Student: What is the target?

Tutor: It is a YlxR family protein from Actinomycetota, possibly a single domain of it. The site combines a helical stretch at its C-terminal end with nearby strands and loops.

Student: The target sequence is MTPRRTCIGCRRVRPQDELVRVARTAQGELVLSRRQPGRGAWLCPGSPVCLAAAERRGGFARALRASVSAEAVATLRERLGA

The starting binder is an antibody Fv: VH: EVQLQESGPSLVKPSQTLSLTCSVTGDSISDYYNSWIRKFPGNKLEYMGYIRYNGRTVYHPSLKSRISITRDTSKNQYYLQLNSVTTEDTATYYCASKFPEVWGAGTTVTVSS VL: DIVLTQSPATLSVTPGDSVSLSCRASQSIGEVLHWYQQKSHESPRLLIKYVFFLQSGIPSRFSGSGSGTDFTLSINSVETEDFGMYFCQQNYRKARTFGGGTKLEIK

Here is the predicted structure of the unmutated complex.
Amino acid sequence: MTPRRTCIGCRRVRPQDELVRVARTAQGELVLSRRQPGRGAWLCPGSPVCLAAAERRGGFARALRASVSAEAVATLRERLGA
Amino acid sequence: EVQLQESGPSLVKPSQTLSLTCSVTGDSISDYYNSWIRKFPGNKLEYMGYIRYNGRTVYHPSLKSRISITRDTSKNQYYLQLNSVTTEDTATYYCASKFPEVWGAGTTVTVSS
Amino acid sequence: DIVLTQSPATLSVTPGDSVSLSCRASQSIGEVLHWYQQKSHESPRLLIKYVFFLQSGIPSRFSGSGSGTDFTLSINSVETEDFGMYFCQQNYRKARTFGGGTKLEIK
């Protein structure tokens, strides 16, 4: 049974294989990785709407239980192409 | 549905500036990153650069001295200028949206005397 | 620049064969890698985004794997419509780059 996760943007619950995992490194960088240790924030892949909603709601900081800089989010946005 | 269409000359002389237009329908160019990509004879692709939703640009380092990407959001168009072309710039030029996800049909540009 | 090295350059197969196409990055790019198909006289088509995510309308015989520097596109039971060029592409750094491509051709 595939674990289910909530997209921090649209708030829909999906199998985790349908979402990308965003994780925070010790240096505070946001990376797309299923293998990075720690908490994950889950997001619909390639969705500008979901990314914008997550930013607006403070969803990254809440899901990762850590502060998230504007620079870290900007880097993530580049990698998502939105 | 987002659609992209390239337009511009098919033949450009060496040392001239290549200018292409990408016309976008279906969504605003201010919603996504928009790119220029070219395919050389021999099936090699080069990511030339892109313009972000906020108008700031990124260029491939090898082209940085002679490339310019601009846009006109009121026309929903973005543009490529490539200065000082040589025969090595002969390629099929594509405009593309997002990372990219959607591609134009491409326009073949030959640089020849 | 992040260099993406694809191998083999050409892969000759019979329809029904299963194949794997390799993409290796010169530095870690996490999972920020995409796969494209380009058939003769067509624009490139996105097959897989972020290593694993199959685009809508792409057959389930296509799949992707890998992380960091080593990535694979797999085609289970190649069909005649699959022949053409395959490219990997990274968005990890601002200077986005493509791999050199693999040509999948009929034996």

How should I read the results?

Tutor: Every structure and binding effect here is a prediction, and none of these binders has been made or tested. Numbering runs sequentially along each chain, without an antibody numbering scheme. Binder residues carry VH or VL, and all others belong to the target. Each design is compared with the running best, initially the starting Fv.

Student: What happens with VL K49R and VL N91D together?

Tutor: Predicted affinity decreases sharply. Framework residue VL K49 rests against target P45, while VL N91 in CDR-L3 only grazes E78 and R79. The mutant has no reliable placement on the target, so its contacts cannot be read and neither mutation can be singled out.

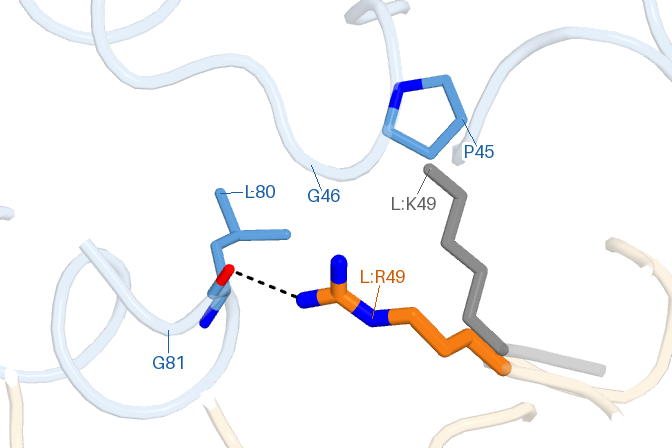
VL K49R near target P45, G46, L80 and G81, with the old side chain gray, the new one orange and target residues blue. Here and below, any dashes link polar atoms that lie close in one sampled model; the description keeps to bonds found in a majority of the models.

Student: What about VH Y33V in CDR-H1?

Tutor: It is predicted to be harmless, with no gain, so tyrosine stays. The tyrosine hydrogen-bonds to E78 and lies against E78, G81 and A82. Valine keeps only G81, adding a backbone-to-backbone hydrogen bond there, and VL Y50 loses its bond to the R79 backbone. The new bond may offset the losses.

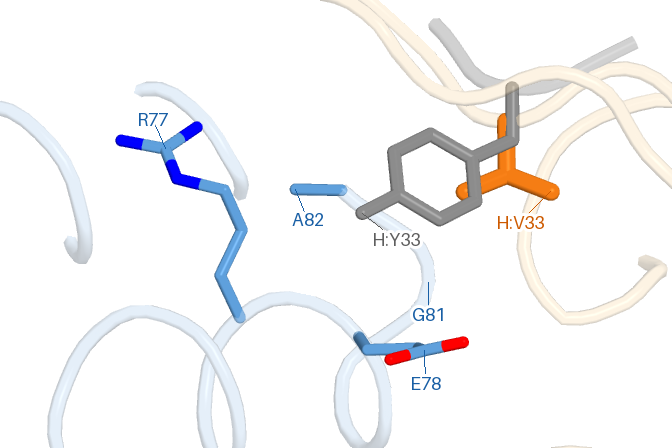
VH Y33V with target R77, E78, G81 and A82.

Student: And VL K94Y in CDR-L3?

Tutor: That design ranks worse and is dropped. The lysine only brushes E78, the tyrosine finds no lasting contact, and VH Y33 loses its hydrogen bond to E78. A bulky ring may fit poorly here, though the contacts do not establish why.

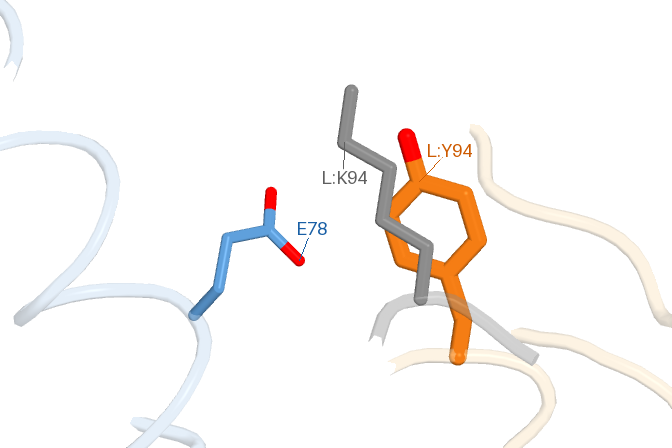
VL K94Y beside target E78.

Student: How does VH K98Y fare with VL F52Q?

Tutor: The pair is expected to reduce affinity greatly. VH K98 in CDR-H3 has no stable target contact beforehand, and VL F52 in CDR-L2 leans on R34. Afterwards the binding arrangement is too uncertain to interpret, and either mutation or both could be responsible.

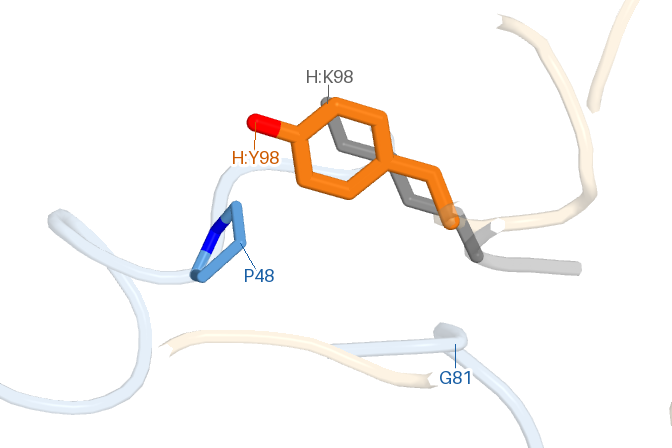
VH K98Y with target P48 and G81.

Student: What does VL F52I do by itself?

Tutor: Predicted affinity is essentially unchanged, and the mutation is not kept. Isoleucine sits against R34 as phenylalanine does, and VL E31 gains a salt bridge to that arginine. An aliphatic side chain seems to serve as well as a ring.

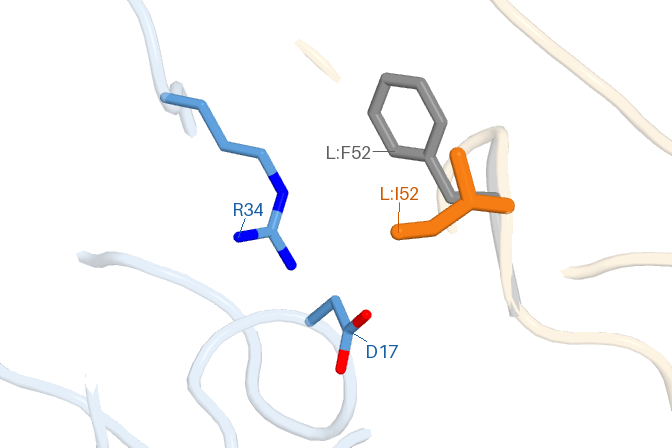
VL F52I with target D17 and R34.

Student: What about VL G30Y in CDR-L1?

Tutor: It is expected to enhance affinity greatly, and this design becomes the running best. Glycine hardly reaches L32, whereas tyrosine settles against V31 on the target strand. Having a side chain probably supplies missing contact, and replacing flexible glycine may also steady the loop.

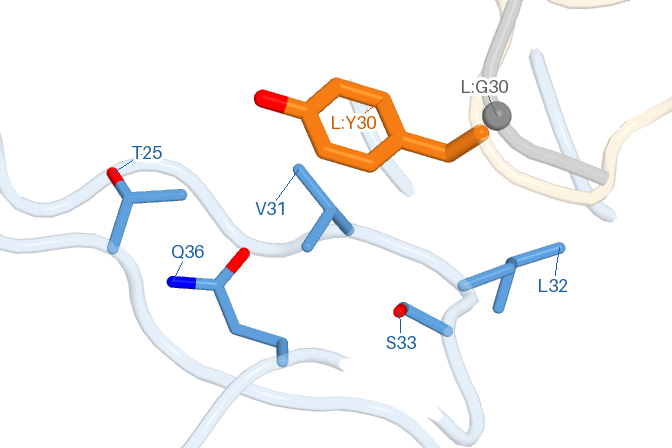
VL G30Y with target T25, V31, L32, S33 and Q36.

Student: And VH Y32H combined with VL Y92Q?

Tutor: Predicted affinity increases, and both mutations join the running best. In CDR-H1, VH Y32 rests on A82, while histidine only skims P48 and A82. In CDR-L3, glutamine gives up the tyrosine's hydrogen bonds to E29 and R79 but keeps the backbone hydrogen bond and packing with R79.

Student: Where would the gain come from?

Tutor: Possibly from the surrounding residues. VH Y50 now packs against E78, VL Y50 against G46 and VL N91 against R79, suggesting that smaller side chains let the interface settle. Neither mutation can take the credit alone.

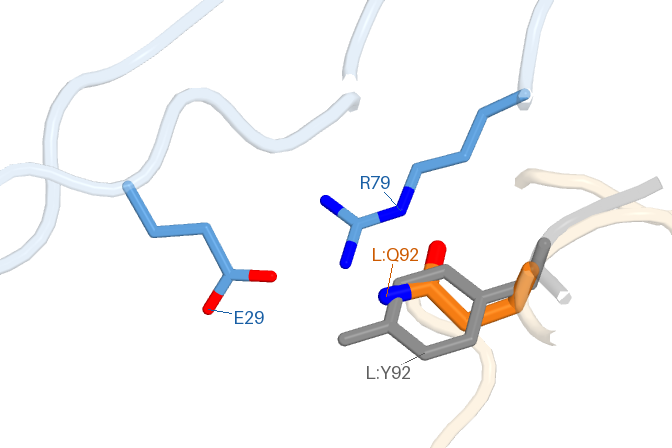
VL Y92Q with target E29 and R79.

Student: How does VH Y53S in CDR-H2 compare?

Tutor: It ranks about level and is not adopted. Tyrosine lies against R77, and the short serine makes no persistent contact. That packing apparently contributes little.

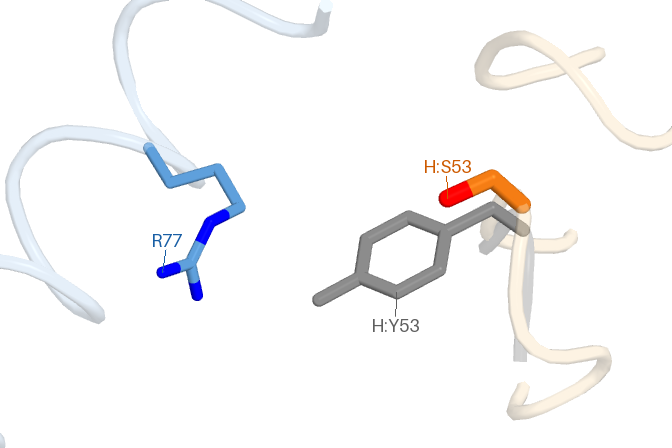
VH Y53S beside target R77.

Student: What does VL N91D do alone?

Tutor: It is predicted to be very harmful, so asparagine stays. The asparagine packs against R79, which aspartate scarcely meets. VL Y50 gains a hydrogen bond to the R79 backbone but loses G46, and both VH Y33's hydrogen bond and VL K94's packing with E78 disappear.

Student: Shouldn't an acid suit an arginine?

Tutor: Only if the geometry allows pairing, and no salt bridge forms. An unpaired charge is costly to shield from water, and acidic E78 is nearby. This may also account for the earlier result with VL K49R, although that mutation's own effect remains unknown.

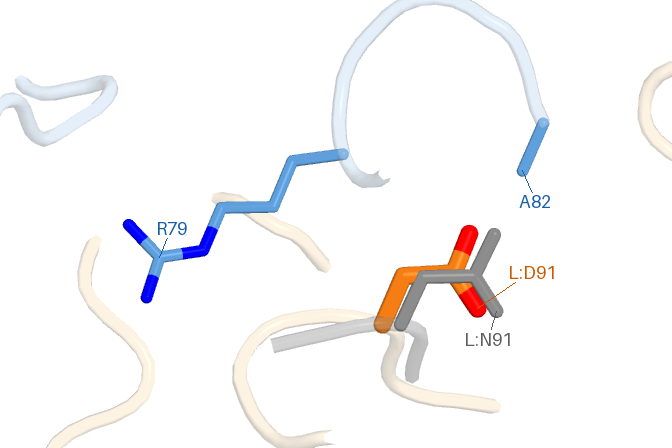
VL N91D with target R79 and A82.

Student: What about VH R52T with VL Y30G?

Tutor: This design ranks far worse and is discarded. In CDR-H2, threonine loses the arginine's salt bridge to E78, while the return to glycine in VL removes the V31 contact. VH R56 forms a substitute salt bridge to E78, and VL K94 stops packing there. Undoing the helpful VL G30Y could explain much of the drop, so the cost of VH R52T is unclear.

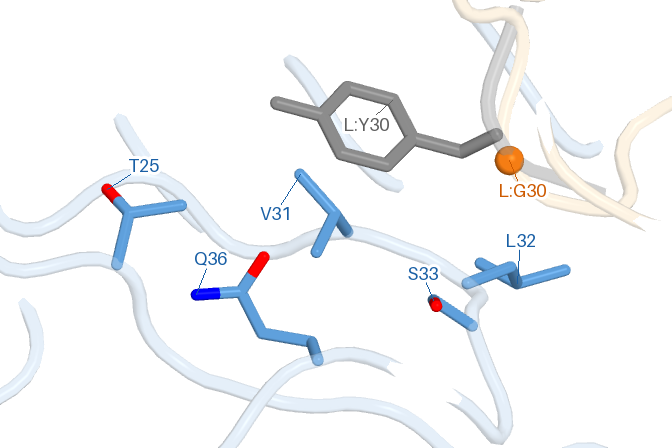
VL Y30G with target T25, V31, L32, S33 and Q36.

Student: And VL K94R?

Tutor: Little change in affinity is expected, and lysine remains. Arginine turns the lysine's packing on E78 into a salt bridge, but VH Y33 loses its hydrogen bond to E78. With several partners already around that glutamate, a new one may simply displace another.

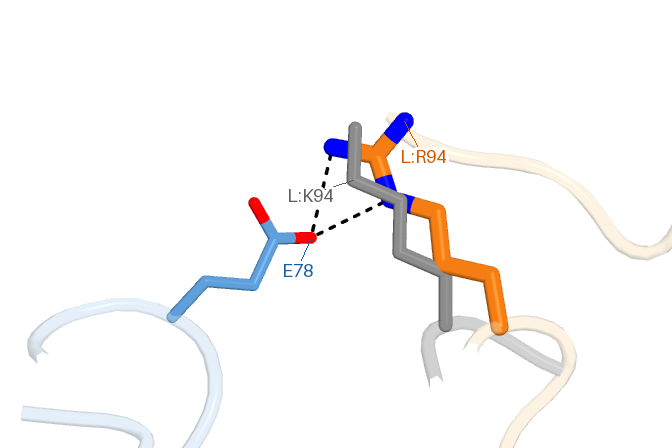
VL K94R beside target E78.

Student: What happens with VL F53I in CDR-L2?

Tutor: The mutation is predicted to be helpful and enters the running best. Phenylalanine covers E18, L19, V20 and P45, and isoleucine keeps all but V20. VH K98 gains a hydrogen bond to the G46 backbone, while VL Y50 leaves G46. The smaller, branched side chain may fit this largely nonpolar patch more comfortably.

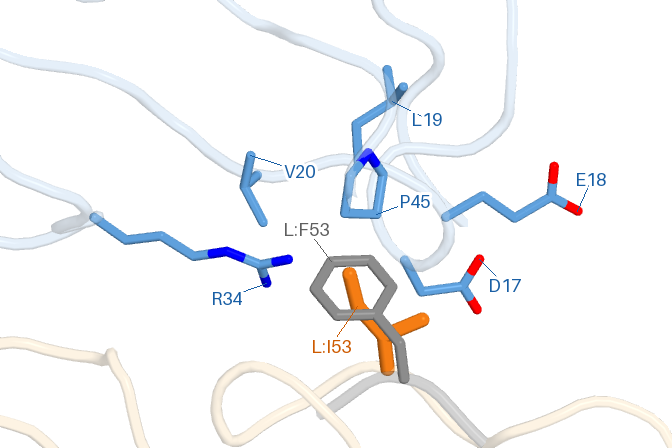
VL F53I with target D17, E18, L19, V20, R34 and P45.

Student: How about VL Y30D?

Tutor: Predicted affinity holds about steady, and tyrosine is retained. Aspartate packs against V31 too, despite being small and charged. The earlier gain therefore seems to come from replacing glycine with a residue that reaches V31, with no particular need for a ring.

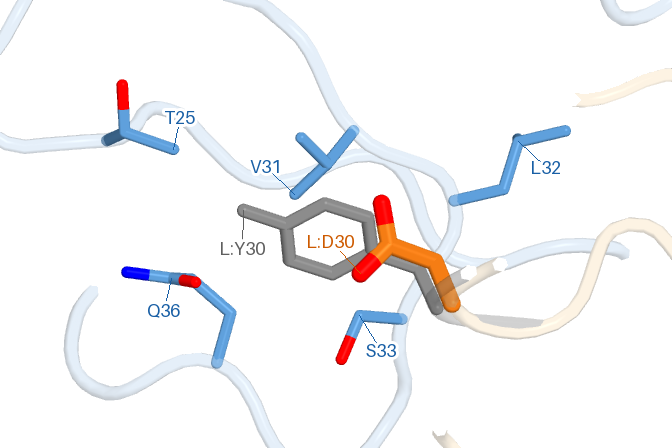
VL Y30D with target T25, V31, L32, S33 and Q36.

Student: What do VH Y33F and VL Y50D do together?

Tutor: They are expected to reduce affinity severely, and both are dropped. VH Y33 spans R77, E78, G81 and A82, hydrogen-bonding to E78. VL Y50 in CDR-L2 nestles against V20, L32, P45 and L80, hydrogen-bonding to the L80 backbone. The mutant yields no dependable complex. Since VH Y33V is tolerated earlier, a charge in that hydrophobic patch is the likelier cause, but the pair cannot prove it.

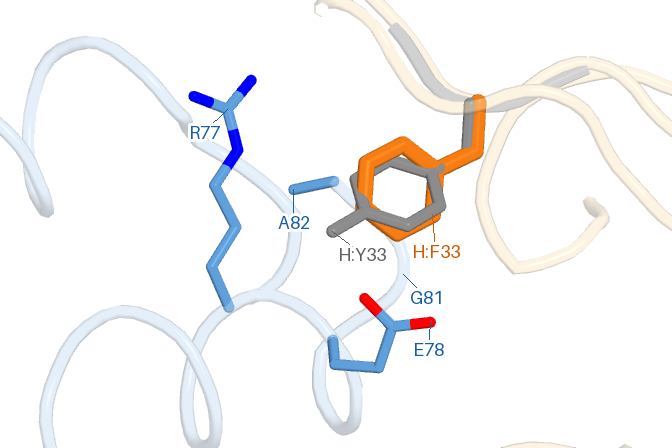
VH Y33F, laid onto the earlier design's pose, with target R77, E78, G81 and A82.

Student: And VL K94V?

Tutor: It is predicted to be harmless but is not carried forward. Valine loses the lysine's packing on E78 and makes no regular contact instead. Positive charge thus appears optional here, which points to bulk or shape as the trouble with tyrosine.

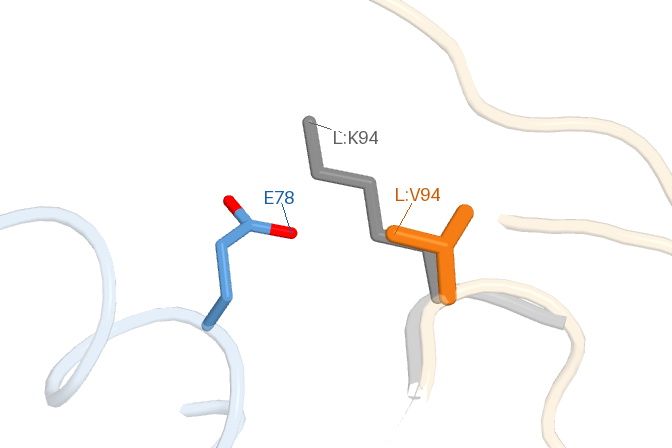
VL K94V beside target E78.

Student: What about VH F99L in CDR-H3?

Tutor: The design ranks much the same, so phenylalanine stays. Both side chains only graze L80 and G81. VL Y30 picks up S33, while VH H32 loses P48 and VH K98 loses its bond to G46. Those shifts may roughly cancel.

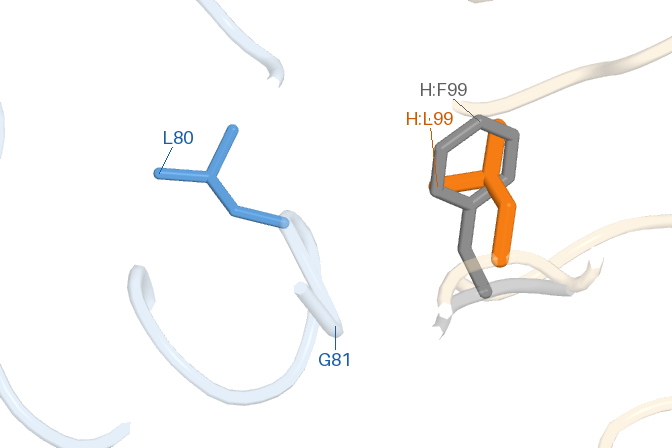
VH F99L with target L80 and G81.

Student: How does VL F52Y fare?

Tutor: Predicted affinity barely moves, and the running best stands. Tyrosine lies against R34 just as phenylalanine does, and its hydroxyl finds no new target partner.

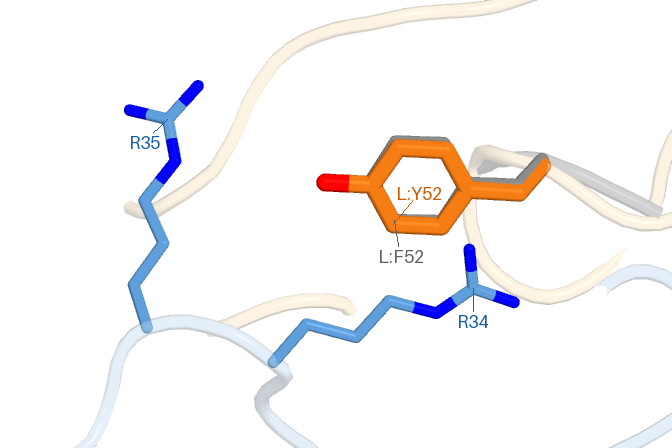
VL F52Y with target R34 and R35.

Student: Which design is best overall?

Tutor: The one carrying VH Y32H with VL G30Y, VL F53I and VL Y92Q. It ranks far better than the start, and its interface is predicted with confidence.

Its sequence is VH: EVQLQESGPSLVKPSQTLSLTCSVTGDSISDHYNSWIRKFPGNKLEYMGYIRYNGRTVYHPSLKSRISITRDTSKNQYYLQLNSVTTEDTATYYCASKFPEVWGAGTTVTVSS VL: DIVLTQSPATLSVTPGDSVSLSCRASQSIYEVLHWYQQKSHESPRLLIKYVFILQSGIPSRFSGSGSGTDFTLSINSVETEDFGMYFCQQNQRKARTFGGGTKLEIK

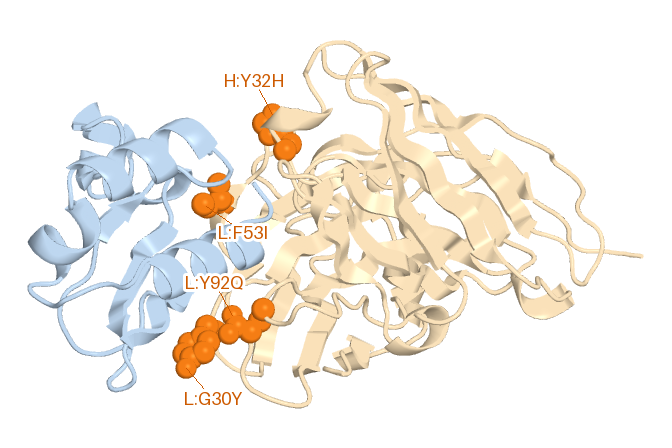
The whole final complex, with the target pale blue, the binder pale orange and side chains that differ from the start as orange spheres.

Student: So what does this target want from a binder?

Tutor: The predictions favor polar partners around E78 and R79, next to hydrophobic cover for V20, L32, P45 and L80. VH Y33, VH Y50 and VH R52 engage the E78 side chain, and VL R96 bonds to its backbone. Neutral VL N91 and VL Q92 lie against R79. VL Y50 covers the hydrophobic patch, while VL E31 hydrogen-bonds to the backbone of L32 and R34. Several of these roles rest on modelled contacts alone.

The clearest predicted gains come from a side chain at VL 30 that reaches V31, whether tyrosine or aspartate, and from isoleucine at VL 53. VH H32 and VL Q92 are favored as a pair. There is latitude for valine at VH 33, serine at VH 53, leucine at VH 99, isoleucine or tyrosine at VL 52, and arginine or valine at VL 94.

The predictions disfavor glycine at VL 30, aspartate at VL 91 and tyrosine at VL 94. They also argue against the pairs VH K98Y with VL F52Q and VH Y33F with VL Y50D, without settling which member does the harm.